Designing a nanobody against competence protein ComFB

The target is competence protein ComFB from Syntrophomonadaceae, possibly a single domain of it: MEYKLCNIAEQLVWQEIDNVLEQKPDACGCDKCRADIAAYALNKVKPQYVVSRKGEVFARTQSLENSFRVGLLVAITEAVEIVTAYPRHE

The starting nanobody, numbered sequentially rather than by an antibody scheme, is: EVQLQASGGGFVQPGGSLRLSCAASGSLSSIKAVGWFRQAPGKEREFVSAIILSRIDISYYADSVKGRFTISRDNSKNTVYLQMNSLRAEDTATYYCAPITAQPYDSDYLYWGQGTQVTVSS

Predicted structure:
């Protein structure tokens, strides 16, 4: 079957975590903290399922992607504050 | 509810600067984030910049404006600013500001007022 279901939020979250961490010098950027941040943020946003074909996964509708991307940044910022206060890597 | 109003547009030559203001009718503390968007004639609205209002503000920029534009806030004036430097003809558009939630859709911004026109031409 050439069709796959893909949640765009999961791919975007990784791209945006670094943007937030660069602006928060207290935050931990280790793999565990990054995963905790991603999980927290993804549970706060609406999933963005799309169908992909032949491995092409991101037909970018400019307006939807931009609006969702900023909302995702809000969720990531909240997640970084929580993970920074209660790190689970140590 | 808090309303946001964009202002500060105008005519400017390429390489010039403008500062846009996004004034809130109430306290900015009730808003999690403010975004700037722009729309040129015949094009879809595009994201410009956002500020996430937290203990340490988080600024985010579209690639096309990174390094030229700076977003900031002044809580004493309940206002978010967009400082636009090194302006280019491609920056010509109507600029809008709007509050942002974790689940935004473009239709949610249709109710938050008029934009401010920025025109960059020689």
């Amino acid at each position: 079957m050439e069709y796959k279901l893909c949640n765009i939020a999961e791919q975007l979250v990784w791209q945006e975590i670094d943007n937030v961490l660069e602006q928060k010098p207290d935050a931990c950027g280790c793999d565990k903290c990054r995963a905790d941040i991603a999980a927290y943020a993804l549970n706060k946003v609406k999933p963005q399922y799309v169908v992909s074909r032949k491995g092409e996964v991101f037909a970018r509708t400019q307006s939807l992607e931009n609006s969702f991307r900023v909302g995702l940044l809000v969720a990531i910022t909240e997640a970084v504050e929580i993970v920074t206060a209660y790190p689970r890597h140590e | 509810e808090v309303q946001l109003q964009a202002s500060g547009g105008g005519f400017v030559q390429p390489g010039g600067s403008l500062r846009l203001s996004c004034a809130a009718s109430g306290s900015l503390s009730s808003i999690k984030a403010v975004g700037w968007f722009r729309q040129a004639p015949g094009k879809e609205r595009e994201f410009v910049s956002a500020i996430i209002l937290s203990r340490i503000d988080i600024s985010y920029y579209a690639d096309s404006v990174k390094g030229r534009f700076t977003i900031s806030r002044d809580n004493s004036k309940n206002t978010v600013y967009l400082q636009m430097n090194s302006l280019r003809a491609e920056d010509t558009a109507t600029y809008y500001c709007a509050p942002i939630t974790a689940q935004p859709y473009d239709s949610d911004y249709l109710y938050w007022g008029q934009g401010t026109q920025v025109t960059v031409s020689s």

All structures and binding effects here are computed predictions, not measurements.

What happens when the binder takes I52R/I100L? The pair is computed to be unfavorable, so the starting design remains the baseline. Binder Ile52, in CDR2, lies against the target's Leu73, Val74 and Thr77, and Ile100, in CDR3, against target Val70. The mutant cannot be placed reliably, leaving its contacts unknown. A charged arginine plausibly suits this largely nonpolar helix face poorly, but neither mutation is tested alone.

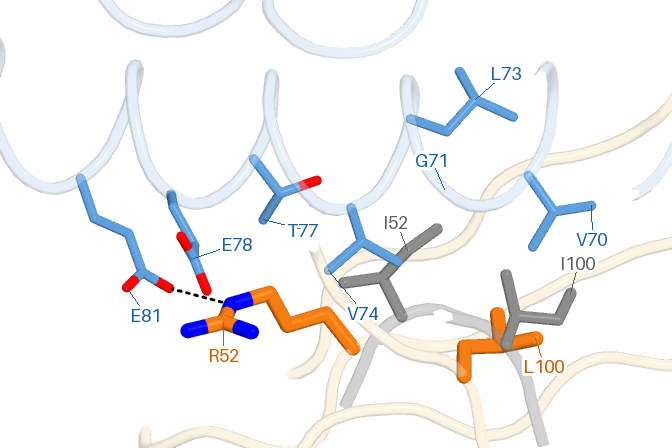
I52R/I100L near target Val70, Leu73, Val74 and Thr77, with old side chains gray, new ones orange and target residues blue. Dashes in these pictures mark polar contacts in a single prediction; the text counts only contacts that most of the models share.

How does R55S/Y109N fare? It is computed to be favorable and becomes the baseline. In CDR2, Arg55 only grazes the target's Glu81, whereas Ser55 hydrogen-bonds to it through both backbone and side chain. Binder Ile56 also reaches target Lys24, while CDR3 position 109 gives up a faint touch on target Ser67. A short hydroxyl may fit beside Glu81 better than a long cation, though the pair shares the credit.

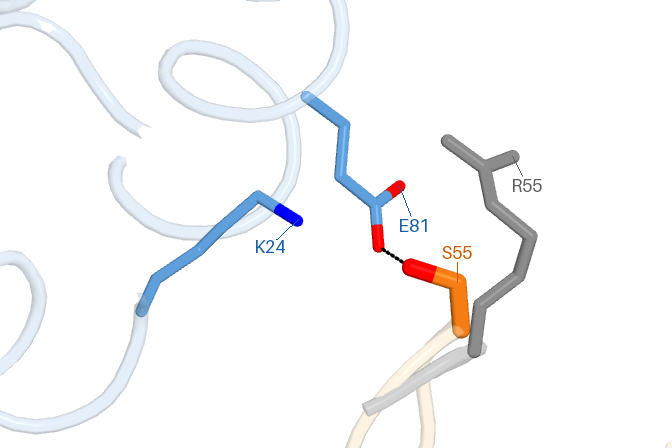
R55S with target Lys24 and Glu81.

What does S54R/D106P do? The prediction is essentially unchanged, and the baseline stays. In CDR2, Arg54 replaces serine's hydrogen bond to target Glu81 with salt bridges to Glu78 and Glu81 and packing against Thr77. In CDR3, Pro106 loses aspartate's slight contact with target Leu64. Exposed salt bridges compete with water, which may be why they bring no net gain.

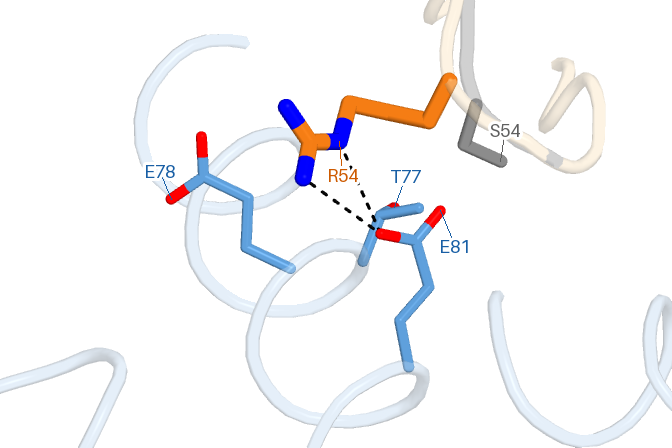
S54R with target Thr77, Glu78 and Glu81.

And S59T/A102P? This trial is computed to be neutral and is set aside. Thr59, in CDR2, keeps the backbone hydrogen bond to target Gln23 and adds one from its side chain. Pro102, in CDR3, extends alanine's contact with target Val74 to Ala75. Extra contacts need not mean tighter predicted binding.

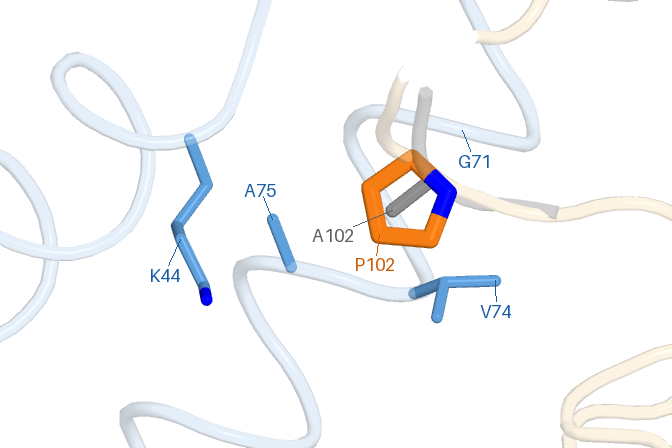
A102P with target Lys44, Gly71, Val74 and Ala75.

Where does I52D/I58N lead? It is computed to be strongly unfavorable and is dropped. Binder Ile52 covers target Leu73, Val74 and Thr77, and its CDR2 neighbor Ile58 rests on target Val20 and Gln23. Again the mutant has no trustworthy placement. Both trials that put a charge at position 52 go badly, suggesting a need for hydrophobic packing, although each includes a second mutation.

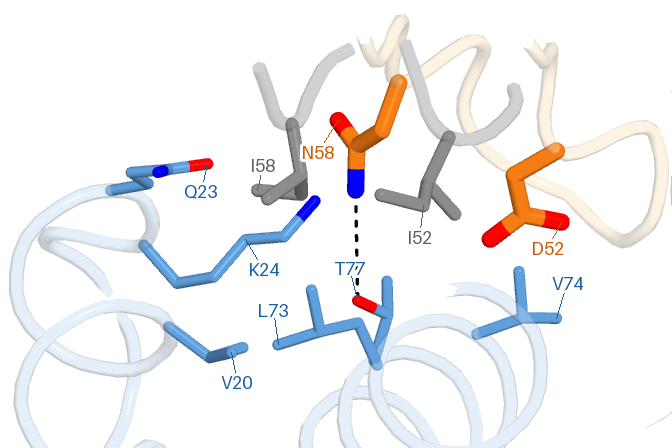
I52D/I58N with target Val20, Gln23, Leu73, Val74 and Thr77.

What about D57K/L110F? This pair is computed to be favorable and is carried forward. CDR2 position 57 only brushes target Gln23 before and after, and CDR3 position 110 has no lasting contact either way. The differences lie nearby: binder Ile56 gains target Val20, Thr77 and Val80, while Ser54 and the Ser55 backbone lose hydrogen bonds to target Glu81, and Ile58 leaves target Gln23. Perhaps the loop resettles, trading polar contacts for hydrophobic burial.

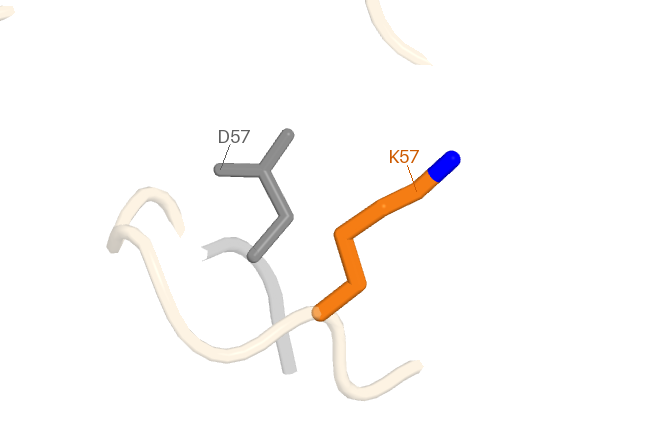
D57K, with no target residue close enough to be drawn.

Does I58L/S107P change anything? It is computed to make little difference, so the baseline holds. Leu58 keeps target Val20 and exchanges Leu73 for Gln23, while CDR3 position 107 stays off the target as serine or proline. Either aliphatic shape seems acceptable at 58.

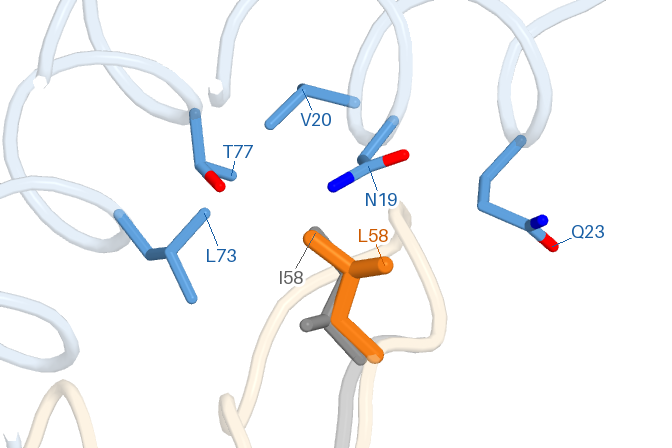
I58L with target Val20, Gln23 and Leu73.

How does the binder respond to T101S/Q103E in CDR3? The computed effect is neutral, and neither mutation is kept. Position 101 still skims target Gly71. Glu103 loses glutamine's packing on target Lys44 and its hydrogen bond to that residue's backbone, apparently at little cost here.

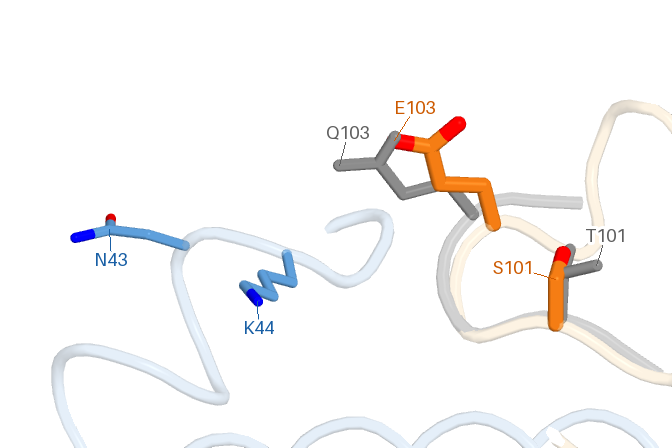
T101S/Q103E with target Asn43 and Lys44.

What comes of I56A/I58L? The combination is computed to be unfavorable and is discarded. Binder Ile56 nestles among target Val20, Lys24, Thr77 and Val80, and alanine holds none of them. Leu58 retains only target Gln23, and framework Tyr60 slips from target Asn66 and Arg69 toward Leu73. Since I58L was tolerated earlier on this baseline, the lost bulk at 56 is the likelier cause.

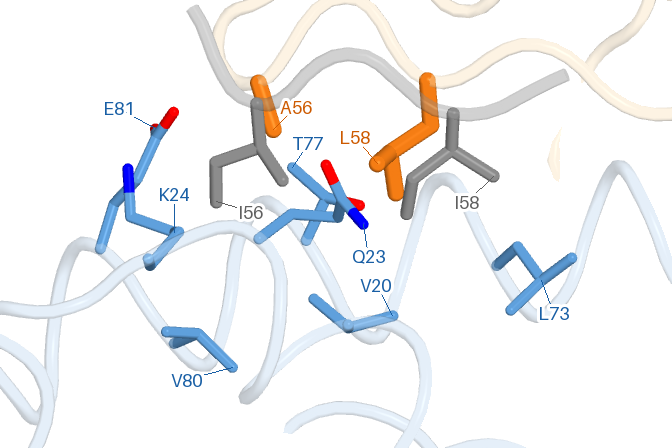
I56A/I58L with target Val20, Gln23, Lys24, Thr77 and Val80.

What follows from K57Q/I100F? It is computed to be about even, leaving the baseline in place. Gln57 loses a marginal touch on target Gln23, and Phe100 keeps target Val70 while adding Ser67. There appears to be room for a ring at 100, without evident reward.

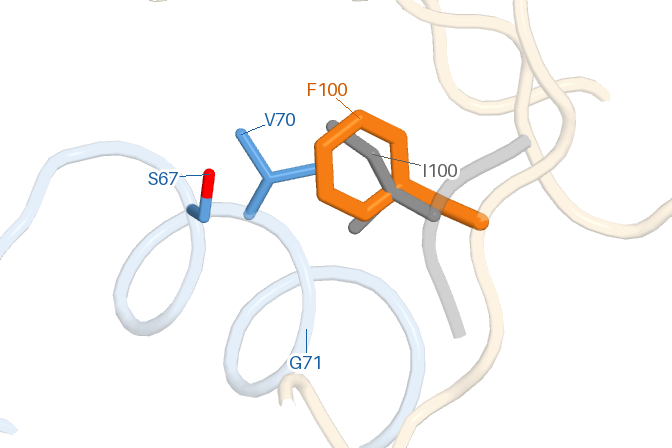
I100F with target Ser67, Val70 and Gly71.

How about K32M/I56H? This trial is computed to be strongly unfavorable and is not retained. In CDR1, Met32 still touches target Val74 and Glu78 but cannot form lysine's salt bridge to Glu78. His56 keeps target Lys24 and hydrogen-bonds to the Gln23 backbone, but abandons Val20, Thr77 and Val80. Binder Ser55 also loses its bond to target Glu81. A polar ring probably fills this nonpolar patch poorly, though the lost charge could contribute.

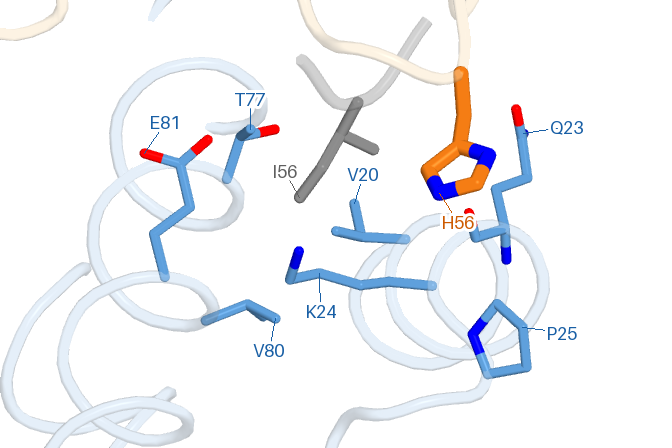
I56H with target Val20, Gln23, Lys24, Thr77 and Val80.

What is the effect of K32N/A102Q? It is computed to be neutral, so the baseline stands. Asn32 keeps target Val74 without the salt bridge. Gln102, replacing an alanine with only glancing contacts, packs against target Val74 and Ala75 and hydrogen-bonds to Glu78. Either the salt bridge is dispensable or glutamine compensates; the first reading would point to His56 in the previous trial.

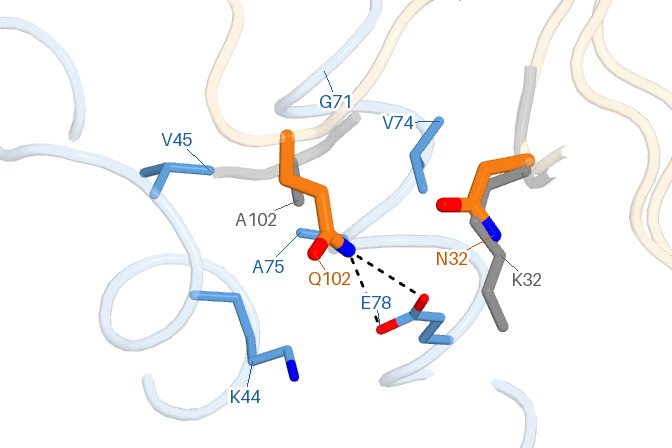
K32N/A102Q with target Val74, Ala75 and Glu78.

What if the mutations are I58L/P104N? Together they are computed to be favorable, giving a new baseline. Leu58 again trades target Leu73 for Gln23, and CDR3 position 104 has no persistent contact before or after. Binder Ala102 gains target Lys44, and Tyr105 gains target Ser67. Removing proline may let CDR3 settle differently, but the mutated residues' own contacts do not explain the gain.

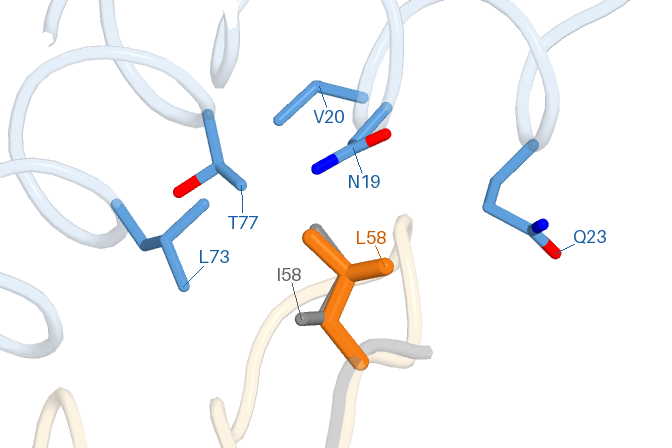
I58L with target Val20, Gln23 and Leu73.

How does T101S/S107P play out? The pair is computed to be favorable and joins the baseline. Ser101 still only grazes target Gly71, but Pro107 now packs against target Ser63, Leu64 and Ser67, which serine did not hold. In the framework, Phe37 gains target Ser63 and Ser67, and Phe47 makes a backbone hydrogen bond to target Gln62. Binder Ala102 and Tyr105 shed some packing. Both mutations appeared in neutral trials, so the benefit may depend on their pairing or on the newer baseline.

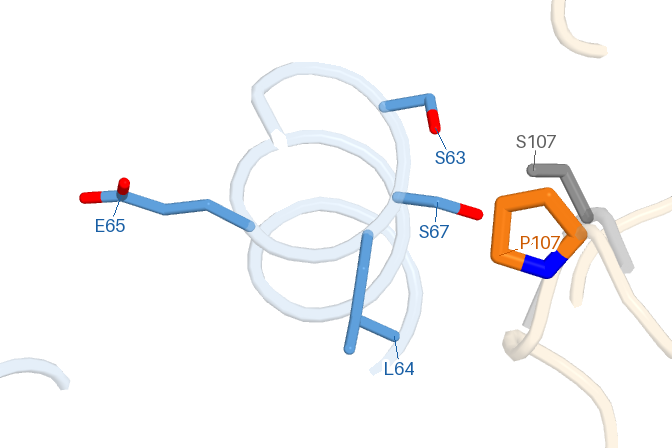
S107P with target Ser63, Leu64 and Ser67.

What does Q103D/D106I bring? It is computed to be strongly unfavorable, and the baseline is kept. The shorter Asp103 loses the hydrogen bond to the target's Lys44 backbone, and Ile106 leaves target Leu64, on which aspartate packed. Binder Phe37 loses target Ser63, and Phe47 its bond to target Gln62. The damage may come from reshaping CDR3, since other replacements at both positions were tolerated earlier.

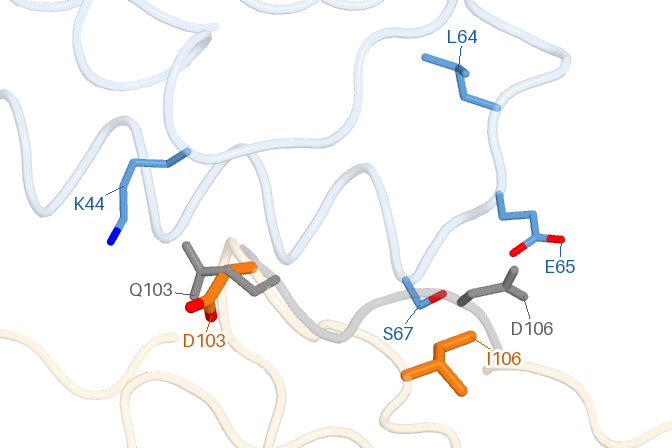
Q103D/D106I with target Lys44, Leu64 and Ser67.

And what of S101K/Y105F? This too is computed to be strongly unfavorable and is left behind. Binder Tyr105 hydrogen-bonds to target Gln48, packs against Leu64 and Phe68, and bonds through its backbone to Ser67. Phe105 merely rests on Ser67, and the same framework contacts disappear. The hydroxyl may anchor the ring, but the bulky Lys101, still hardly touching target Gly71, could also disturb the loop.

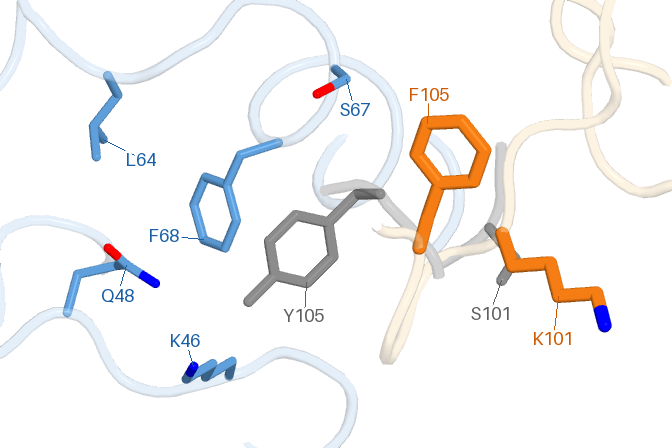
S101K/Y105F with target Gln48, Leu64, Ser67 and Phe68.

Where does Q103E/P107L leave the design? It is computed to be unfavorable, so the baseline is unchanged. Glu103 swaps the hydrogen bond to the target's Lys44 backbone for a salt bridge with that lysine. Leu107 loses all of proline's packing on target Ser63, Leu64 and Ser67, and the recently gained Phe37 and Phe47 contacts go too. Q103E was tolerated earlier, which suggests that proline's rigid ring matters more.

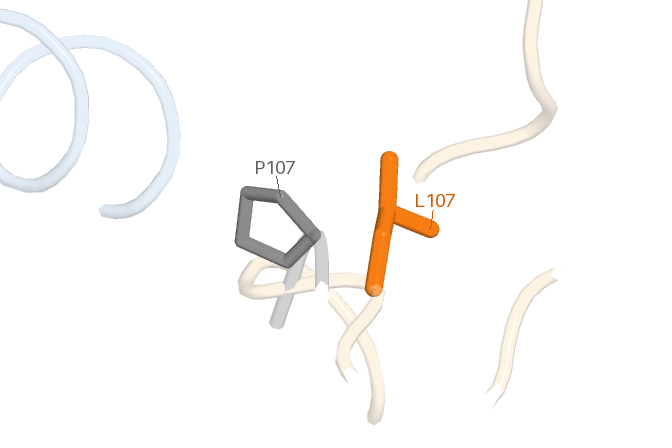
P107L, with the old binder laid onto the new pose and no target residue close enough to be drawn.

The best design carries R55S/D57K/I58L/T101S/P104N/S107P/Y109N/L110F and is computed to be far more favorable than the start, with a confidently modelled interface: EVQLQASGGGFVQPGGSLRLSCAASGSLSSIKAVGWFRQAPGKEREFVSAIILSSIKLSYYADSVKGRFTISRDNSKNTVYLQMNSLRAEDTATYYCAPISAQNYDPDNFYWGQGTQVTVSS

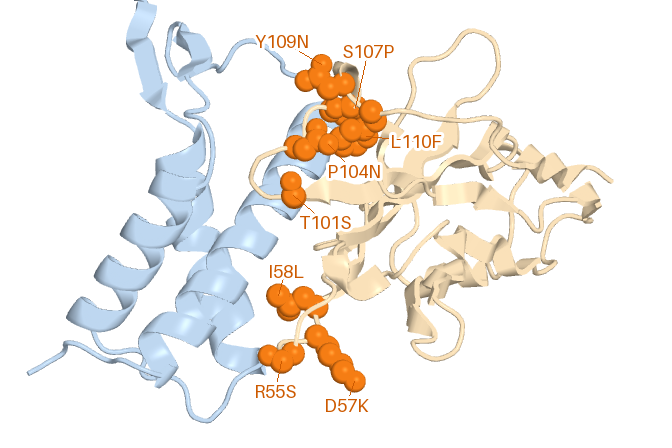
The final complex, with the target pale blue, the binder pale orange and side chains that differ from the start as orange spheres.

What, then, does this target want? The predictions favor hydrophobic cover for its helix face: binder Phe47, Ala50 and Ile100 on target Val70, Ile52 on Leu73 and Val74, isoleucine or leucine at 58, and Ile56 among target Val20, Lys24, Thr77 and Val80. Around that core, they favor binder Ser55 bonding to target Glu81, Tyr60 to Asn66 and Arg69, and Gln103 to the Lys44 backbone. In CDR3 they favor Tyr105 reaching target Gln48 and Phe68, with Asp106 and Pro107 against target Leu64 and framework Phe37 alongside on target Ser63 and Ser67.

Because the mutations come in pairs, the warnings are inferences: avoid charge at binder position 52, small or polar side chains at 56, and CDR3 changes that dislodge Tyr105 or Pro107. New salt bridges at the rim bring no net predicted gain in these trials.